The target was a bacterial protein containing a peptidase S24/S26A/S26B/S26C domain. The site spanned several β-strands and their adjoining loops, and the binder was a 119-residue nanobody (VHH).

Target sequence: MSEGSCGNEPFALRVLGDSMSPEFEEGHIIIIDPDGRAVSGAYVLAQMNGEYIFRQLHIENDRYYLKPLNANYPTLEISGFSDIHGVIVQRAGRRRSERKHYD

Starting nanobody: QLQLVESGGGLVQPGGSLRLSCEASGFTDGSYPMYWYRQAPGKQRELVAFIIVDGLTYYADSVKGRFTISRDNAKNTVYLQMNSLRPEDTAIYYCVTMVLDDGRIKEYWGKGTPVTVSS

Computed backbone of the complex, before any changes:
Amino acid sequence: MSEGSCGNEPFALRVLGDSMSPEFEEGHIIIIDPDGRAVSGAYVLAQMNGEYIFRQLHIENDRYYLKPLNANYPTLEISGFSDIHGVIVQRAGRRRSERKHYD
Amino acid sequence: QLQLVESGGGLVQPGGSLRLSCEASGFTDGSYPMYWYRQAPGKQRELVAFIIVDGLTYYADSVKGRFTISRDNAKNTVYLQMNSLRPEDTAIYYCVTMVLDDGRIKEYWGKGTPVTVSS
């Protein structure tokens, strides 16, 4: 738990890089719900080896994977829901037409 | 290089108003989420509001209807209009942005501007 920055309230991050291209492009803003329900197929913020990673969750045969949308990046395995720190619930960009909600 | 400088804090009586400003520099474009956080003595930092580039806003329940966040992209400035102030709004108010860069959440915080609400 970091000094007062962790909580149940949503927060927004600016996206850098292309690991989740084309759905999430550099400069998009993602809104994360720390209390969101992480299901297979959801986009999640997870922590792995002390680093946050933004990926699509894939659950198969009781194993948990973080999948990039850009094939140039590897799929990674995690221990389970304890590694997930929030669910992406919204994307925004410079234009309102880039706004998208995720359930 | 990202720098955030808050201003506009001060002493105000309950029911009064203040307008905080945050000037940002070093941004590569206008696509940065801008937050106001606050921290009262002995308390954890808490989110007050944020605004993103397309005008979407979020407010903590404790300030809804009383506080308004806005931004002027031409000036790289974010404002917090605080109305109907209460003693529990007393805190240091921080302007913040956050990016996910190379596996790390990088947080950029201003130095804060104190707000005291007391009679």

All structures and outcomes were computational predictions, and none was confirmed by experiment. Residues were numbered sequentially along each chain, without an antibody numbering scheme. In the starting model, CDR1 lay against the target strand bearing Arg14, CDR2 reached target Pro10, Ile29 and Arg99, and CDR3 met target Leu13, Leu16 and Tyr52. Each candidate was built from and compared with the baseline, the best design up to that point.

The Ser31→Asn variant was predicted to bind the target better. This CDR1 residue kept its backbone hydrogen bond to target Arg14, while the new side chain bonded to the backbone of target Gly27 and rested against Arg94. The amide probably reached partners beyond the range of serine's short hydroxyl group. Asn31 entered the baseline.

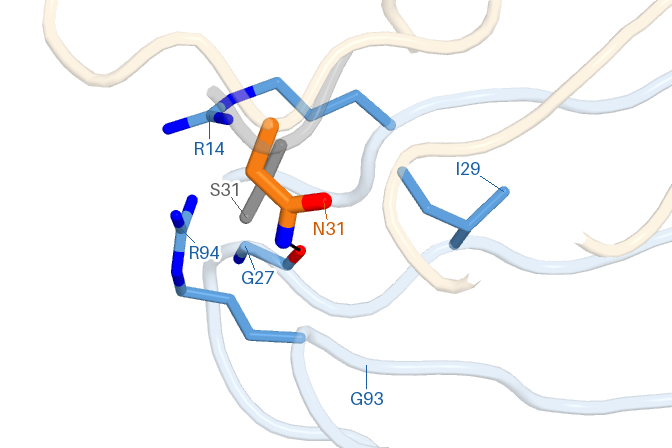
Ser31→Asn is shown with the old side chain in gray, the new one in orange, and target Arg14, Gly27 and Arg94 in blue. Each close-up shows one of several predicted models, with close polar atoms joined by dashes; the discussion ignores those that don't recur across predictions.

Against the baseline, Asp29→Trp with Ile105→Met was predicted to leave a far poorer binder. In CDR1, Asp29 had formed a salt bridge with target Arg14 and a backbone hydrogen bond to Arg94, whereas tryptophan found no lasting partner. In CDR3, Met105 still met target Leu13 and Tyr52, adding contact with Met1 and a backbone bond to Tyr52. The lost charge pair was the likelier cause, although the swaps were not tested separately. Neither was kept.

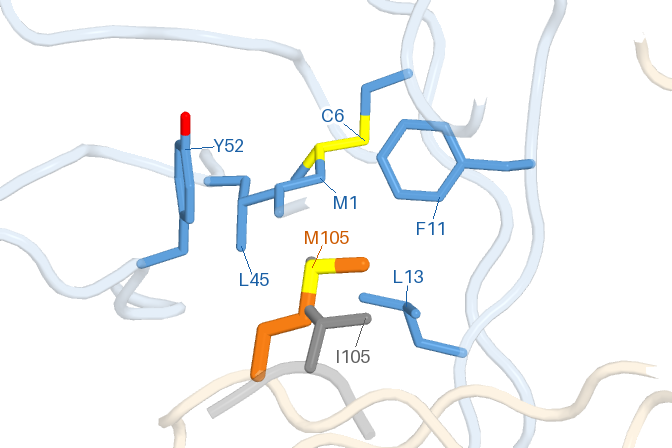
Ile105→Met is shown with target Met1, Leu13, Leu45 and Tyr52.

Given Met98→Lys, the nanobody was expected to bind better. At this CDR3 position, both residues lay against target Leu13 and paired with the backbone of Arg14, consistent with lysine's long hydrocarbon stem standing in for methionine. Elsewhere, binder Tyr35 lost its packing against target Phe11 and Ala12. These contacts did not explain the gain. Lys98 was carried forward.

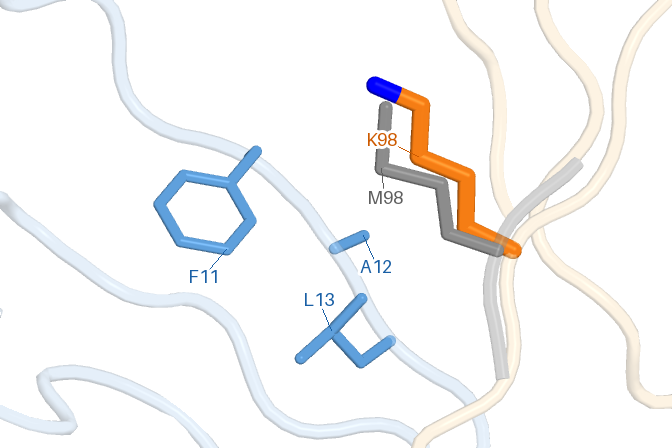
Met98→Lys is shown beside target Phe11, Ala12 and Leu13.

The Leu100→Val variant was predicted to bind about as well as the baseline. The shorter CDR3 side chain gave up target Leu45 and picked up Val15, while retaining Leu13, Phe54 and the backbone bonds to Arg14 and Leu16. Either branched hydrophobic residue apparently suited this nonpolar patch. With no advantage from the swap, Leu100 stayed.

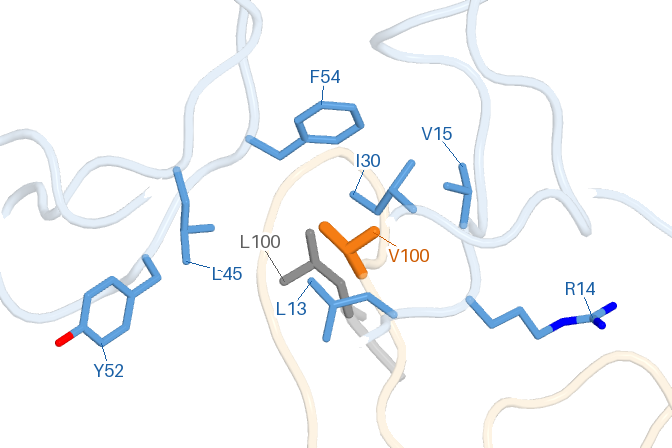
Leu100→Val is shown among target Leu13, Val15, Leu45 and Phe54.

Relative to the baseline, Asp29→Lys with Asp101→Thr gave a far poorer predicted binder. Lys29 only grazed target Arg14, with the salt bridge gone, and binder Thr28 and Asn31 lost their hydrogen bonds to target Arg14 and Gly27, respectively. In CDR3, Thr101 touched target Leu16 as aspartate had. A positive charge beside the arginine plausibly unsettled CDR1, though a cost from threonine could not be excluded. Both swaps were dropped.

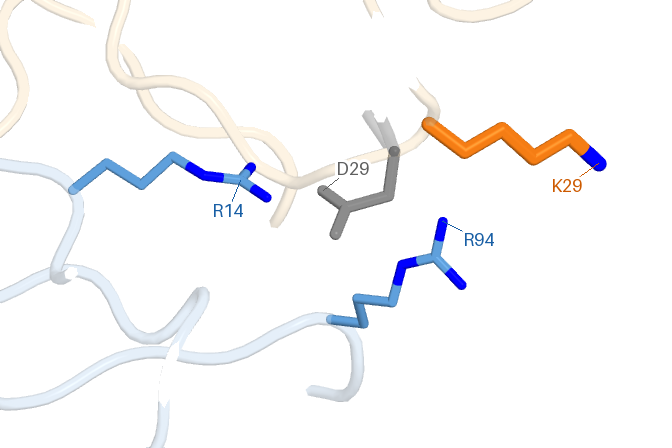
Asp29→Lys is shown with target Arg14 and Arg94.

With Asn31→Leu and Val99→Thr, the nanobody was expected to bind worse. Leu31 remained against target Gly93 and Arg94, but it lost Ile29 and had no amide to bond with the Gly27 backbone. In CDR3, Thr99 preserved valine's contacts with target Arg14 and Leu16, while bringing a hydroxyl near that nonpolar leucine. Either change could have contributed, and a new salt bridge from binder Arg104 to target Glu51 did not compensate. The baseline stood.

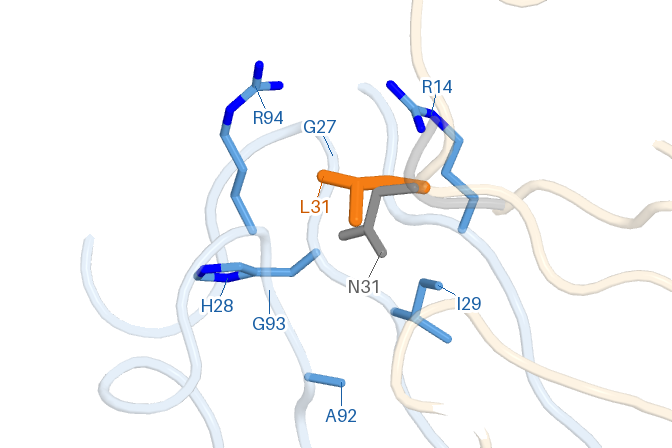
Asn31→Leu is shown with target Gly27, Ile29, Gly93 and Arg94.

The variant combining Lys98→Arg and Asp101→Gly was predicted to bind worse. Arg98 reproduced lysine's contacts with target Leu13 and Arg14, whereas Gly101, lacking a side chain, was left almost out of reach of target Leu16. Lost packing or a more flexible CDR3 may have been responsible, as may the bulkier arginine. Neither swap was retained.

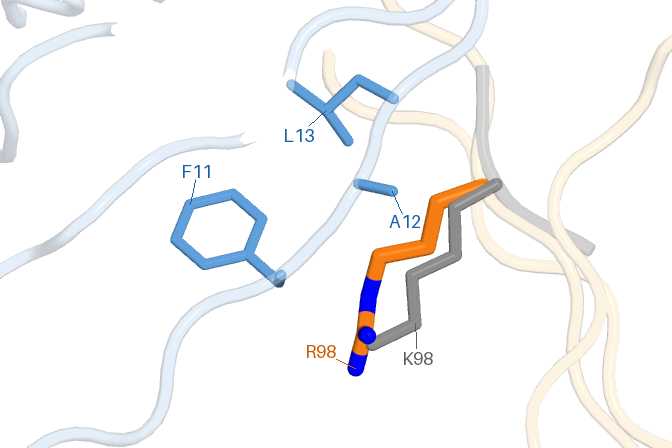
Lys98→Arg is shown beside target Phe11, Ala12 and Leu13.

Against the baseline, Asn31→Pro was predicted to leave binding essentially unchanged. Proline lost the hydrogen bond to target Gly27 but still fitted against Ile29, Gly93 and Arg94. The salt bridges from binder Asp29 to target Arg14 and from binder Asp54 to target Arg99 disappeared, while the backbones of binder Asp29 and Gly30 gained bonds to Arg14. A compact residue and rearranged bonding seemed to offset the losses. Asn31 remained in place.

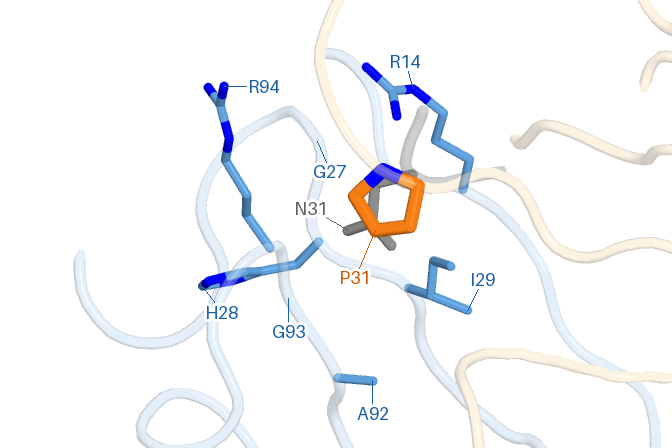
Asn31→Pro is shown with target Arg14, Gly27, Ile29 and Arg94.

Given Val53→Pro and Tyr58→His, the nanobody was expected to bind far better. Both positions lay in CDR2. Val53 had only brushed target Gly93 and Arg94 in the baseline, whereas Pro53 settled against Ile29. His58 kept tyrosine's contact with target Pro10 and replaced simple packing against Glu9 with a hydrogen bond. Proline may have stiffened the loop against a hydrophobic surface, and histidine offered a suitable donor to the carboxylate, but their separate contributions were unknown. Both entered the baseline.

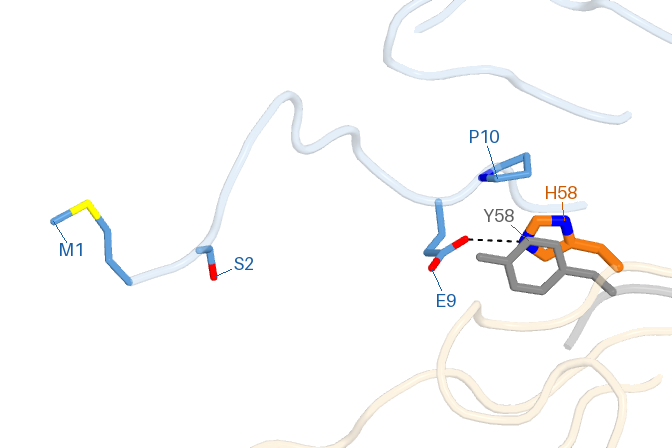
Tyr58→His is shown with target Glu9 and Pro10.

The variant carrying Asp29→Glu and Pro33→Met was predicted to bind far worse. Despite keeping the negative charge, Glu29 lost the salt bridge to target Arg14 and scarcely reached Arg94. Also in CDR1, Pro33 had nestled among target Ala12, Leu13, Arg14 and Ile29, and methionine retained only Ala12 and Leu13. Binder Thr28 lost its bond to Arg14 as well. This suggested that the loop depended on shape as well as charge, and the pair was discarded.

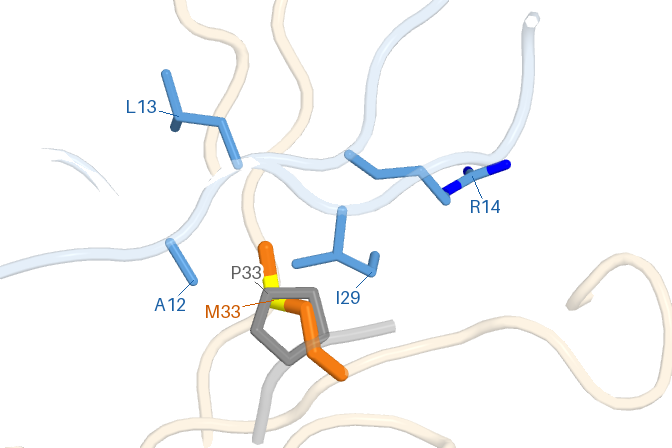
Pro33→Met is shown among target Ala12, Leu13, Arg14 and Ile29.

Tested against the updated baseline, Asn31→Leu with Val99→Thr was again predicted to make a poorer binder. Leu31 lost the bond to target Gly27 and the packing against Ile29 and Gly93, and this time Thr99 also lost target Leu16. The altered CDR2 evidently did not make this pair acceptable, and Asn31 and Val99 were kept.

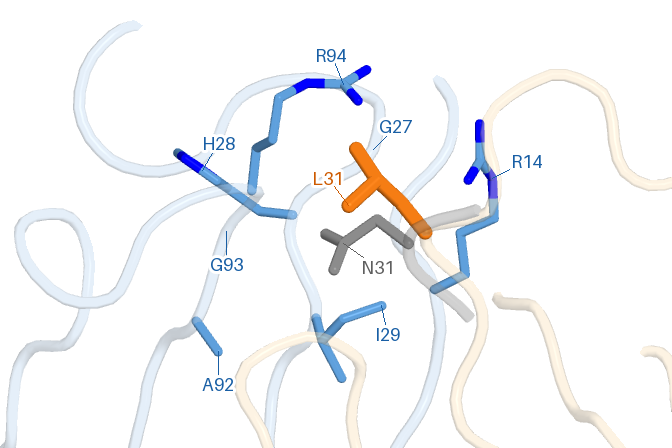
Asn31→Leu is shown near target Arg14, Gly27, Ile29 and Gly93.

With Tyr35→Ile, the nanobody was expected to bind much as before. Isoleucine could not reproduce the hydrogen bond from this CDR1 tyrosine to the backbone of target Ala12, and it made only glancing contact there. Binder Phe50 meanwhile exchanged target Phe11 for Ile31. The tyrosine's bond appeared dispensable, or else the repacking made up for it. The swap was not adopted.

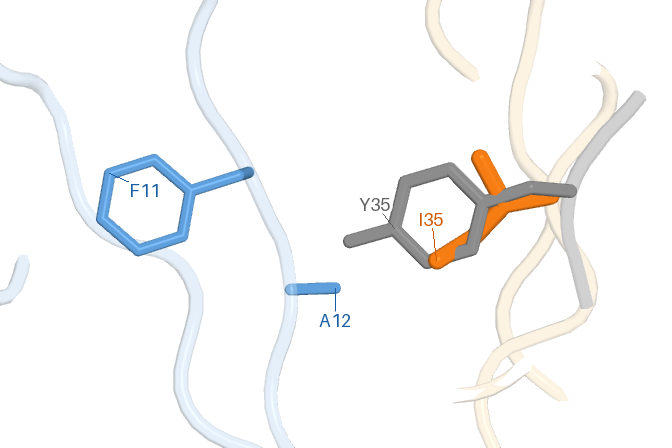
Tyr35→Ile is shown beside target Phe11 and Ala12.

The Asn31→Tyr variant was predicted to bind far worse. Tyrosine still lay against target Ile29, Gly93 and Arg94, but it bonded to the backbone of Gly93 instead of Gly27, and binder Thr28 lost its bond to target Arg14. Since proline had given up the Gly27 bond without penalty, the bulk of the aromatic ring was the more plausible problem. The baseline was unchanged.

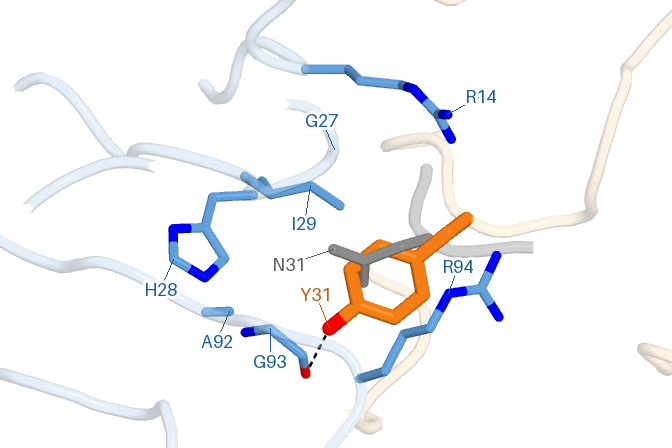
Asn31→Tyr is shown with target Gly27, Ile29, Gly93 and Arg94.

Compared with the baseline, Asn31→Gln yielded a poorer predicted binder. Glutamine kept the bond to the backbone of target Gly27 and added another to Gly93, yet it no longer packed against Ile29 or Gly93. Its extra methylene probably spoiled the close fit, so an amide alone seemed insufficient here. Asn31 was retained.

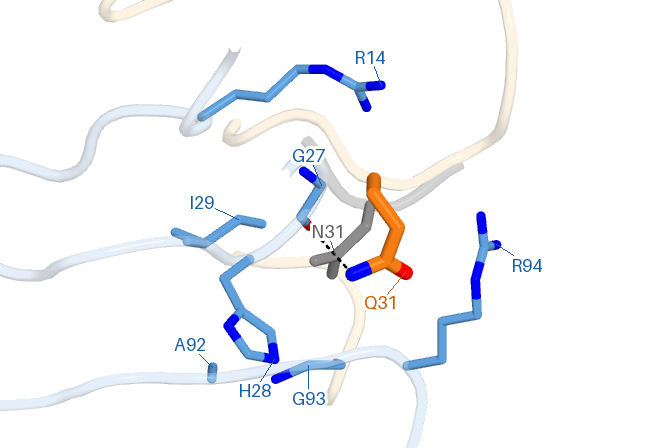
Asn31→Gln is shown with target Gly27, Ile29 and Gly93.

Given His58→Leu and Leu100→Ser, the nanobody was expected to bind far worse. Leu58 still touched target Pro10 but could not hydrogen-bond to Glu9. Ser100 kept its backbone pairing and its contact with target Leu13, though it offered little nonpolar surface. Further along CDR3, binder Gly103 lost its backbone bond to target Tyr52, and binder Asp102 gained one to target Leu16 but approached the like-charged Asp18. Either loop could have accounted for the decline, and both swaps were rejected.

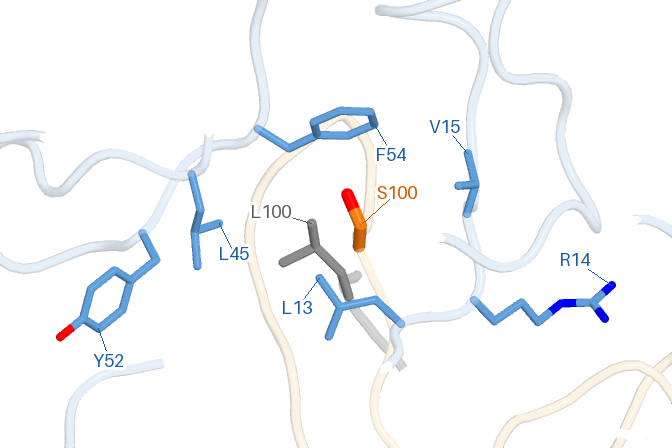
Leu100→Ser is shown among target Leu13, Arg14, Tyr52 and Phe54.

The variant with Leu56→Thr and Asp101→Ser was predicted to bind better. In CDR2, Leu56 had only skimmed target Gln90 and Arg99, whereas Thr56 hydrogen-bonded to Gln90. Binder Asp54 also gained a bond to that glutamine while losing its backbone bond to target Arg99. Ser101 met target Leu16 as before. The new polar contacts offered the clearest explanation, although removing a charge from CDR3 might also have helped. Both swaps entered the baseline.

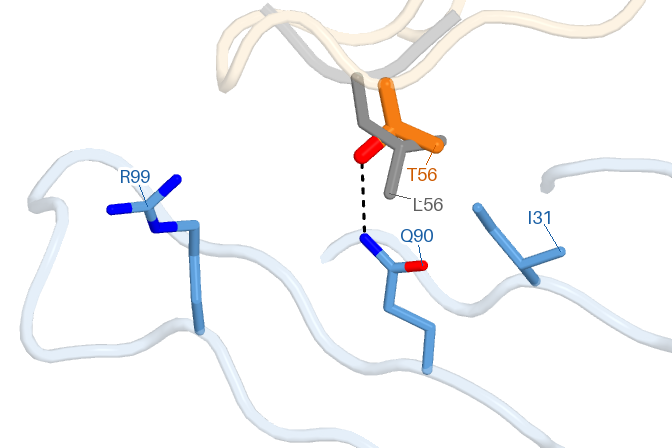
Leu56→Thr is shown with target Ile31, Gln90 and Arg99.

Against that baseline, Tyr35→His with Ser101→His was predicted to leave a poorer binder. His35 kept the bond to the backbone of target Ala12 and added packing against Phe11 and Ala12, while His101 still touched target Leu16. However, binder Asn31 lost its contact with target Ile29 and a bond to the Ala92 backbone. The contacts at the swapped positions did not explain the decline, which may have been indirect. Neither swap was kept.

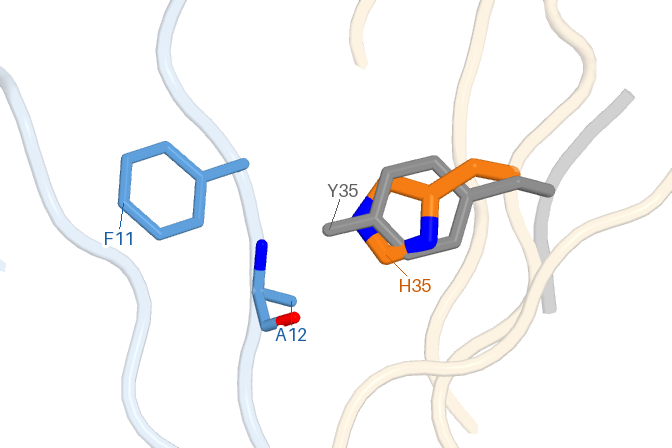
Tyr35→His is shown beside target Phe11 and Ala12.

The best design overall carried Ser31→Asn, Val53→Pro, Leu56→Thr, Tyr58→His, Met98→Lys and Asp101→Ser. It was predicted to bind far better than the starting nanobody, and its interface was modelled with confidence.

Final sequence: QLQLVESGGGLVQPGGSLRLSCEASGFTDGNYPMYWYRQAPGKQRELVAFIIPDGTTHYADSVKGRFTISRDNAKNTVYLQMNSLRPEDTAIYYCVTKVLSDGRIKEYWGKGTPVTVSS

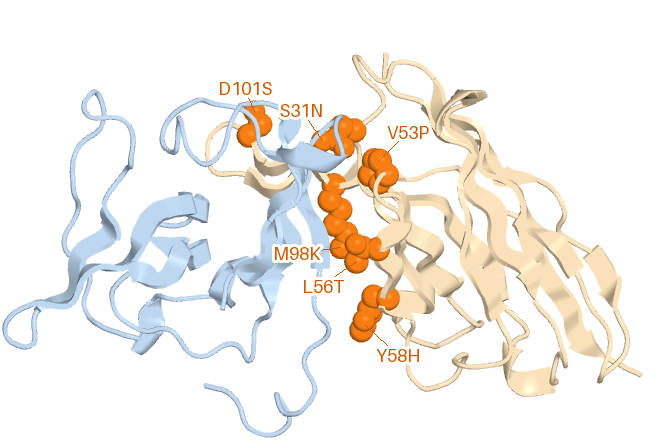
The final complex is shown with the target in pale blue, the binder in pale orange, and the side chains that differ from the start as orange spheres.

Taken together, the predictions favored a binder organized around target Arg14 and its strand. In CDR1, Thr28 and Asp29 supplied polar partners for the arginine, while Tyr32 and Pro33 packed against it. Binder position 31 favored a compact residue able to fit against target Ile29, Gly93 and Arg94, with asparagine and proline performing alike. In CDR3, Lys98 and Leu100 paired with the target backbone, and Val99, Leu100 and Ile105 covered the nonpolar surface around target Leu13 and Leu16. Lysine was preferred to methionine at binder position 98, and valine served as well as leucine at 100. In CDR2, the favored combination placed Pro53 against target Ile29 and offered hydrogen-bonding side chains, Thr56 and His58, to target Gln90 and Glu9.

The predictions disfavored longer or bulkier residues at binder position 31, most clearly tyrosine, whereas position 35 tolerated isoleucine. The other cautions rested on paired swaps and were less certain. Every candidate that replaced binder Asp29 fared far worse, including the one that also enlarged Pro33, as did the candidate combining a nonpolar residue at 58 with a small polar one at 100. Arg98 with Gly101, and histidines at both 35 and 101, were also combinations to avoid in the binder.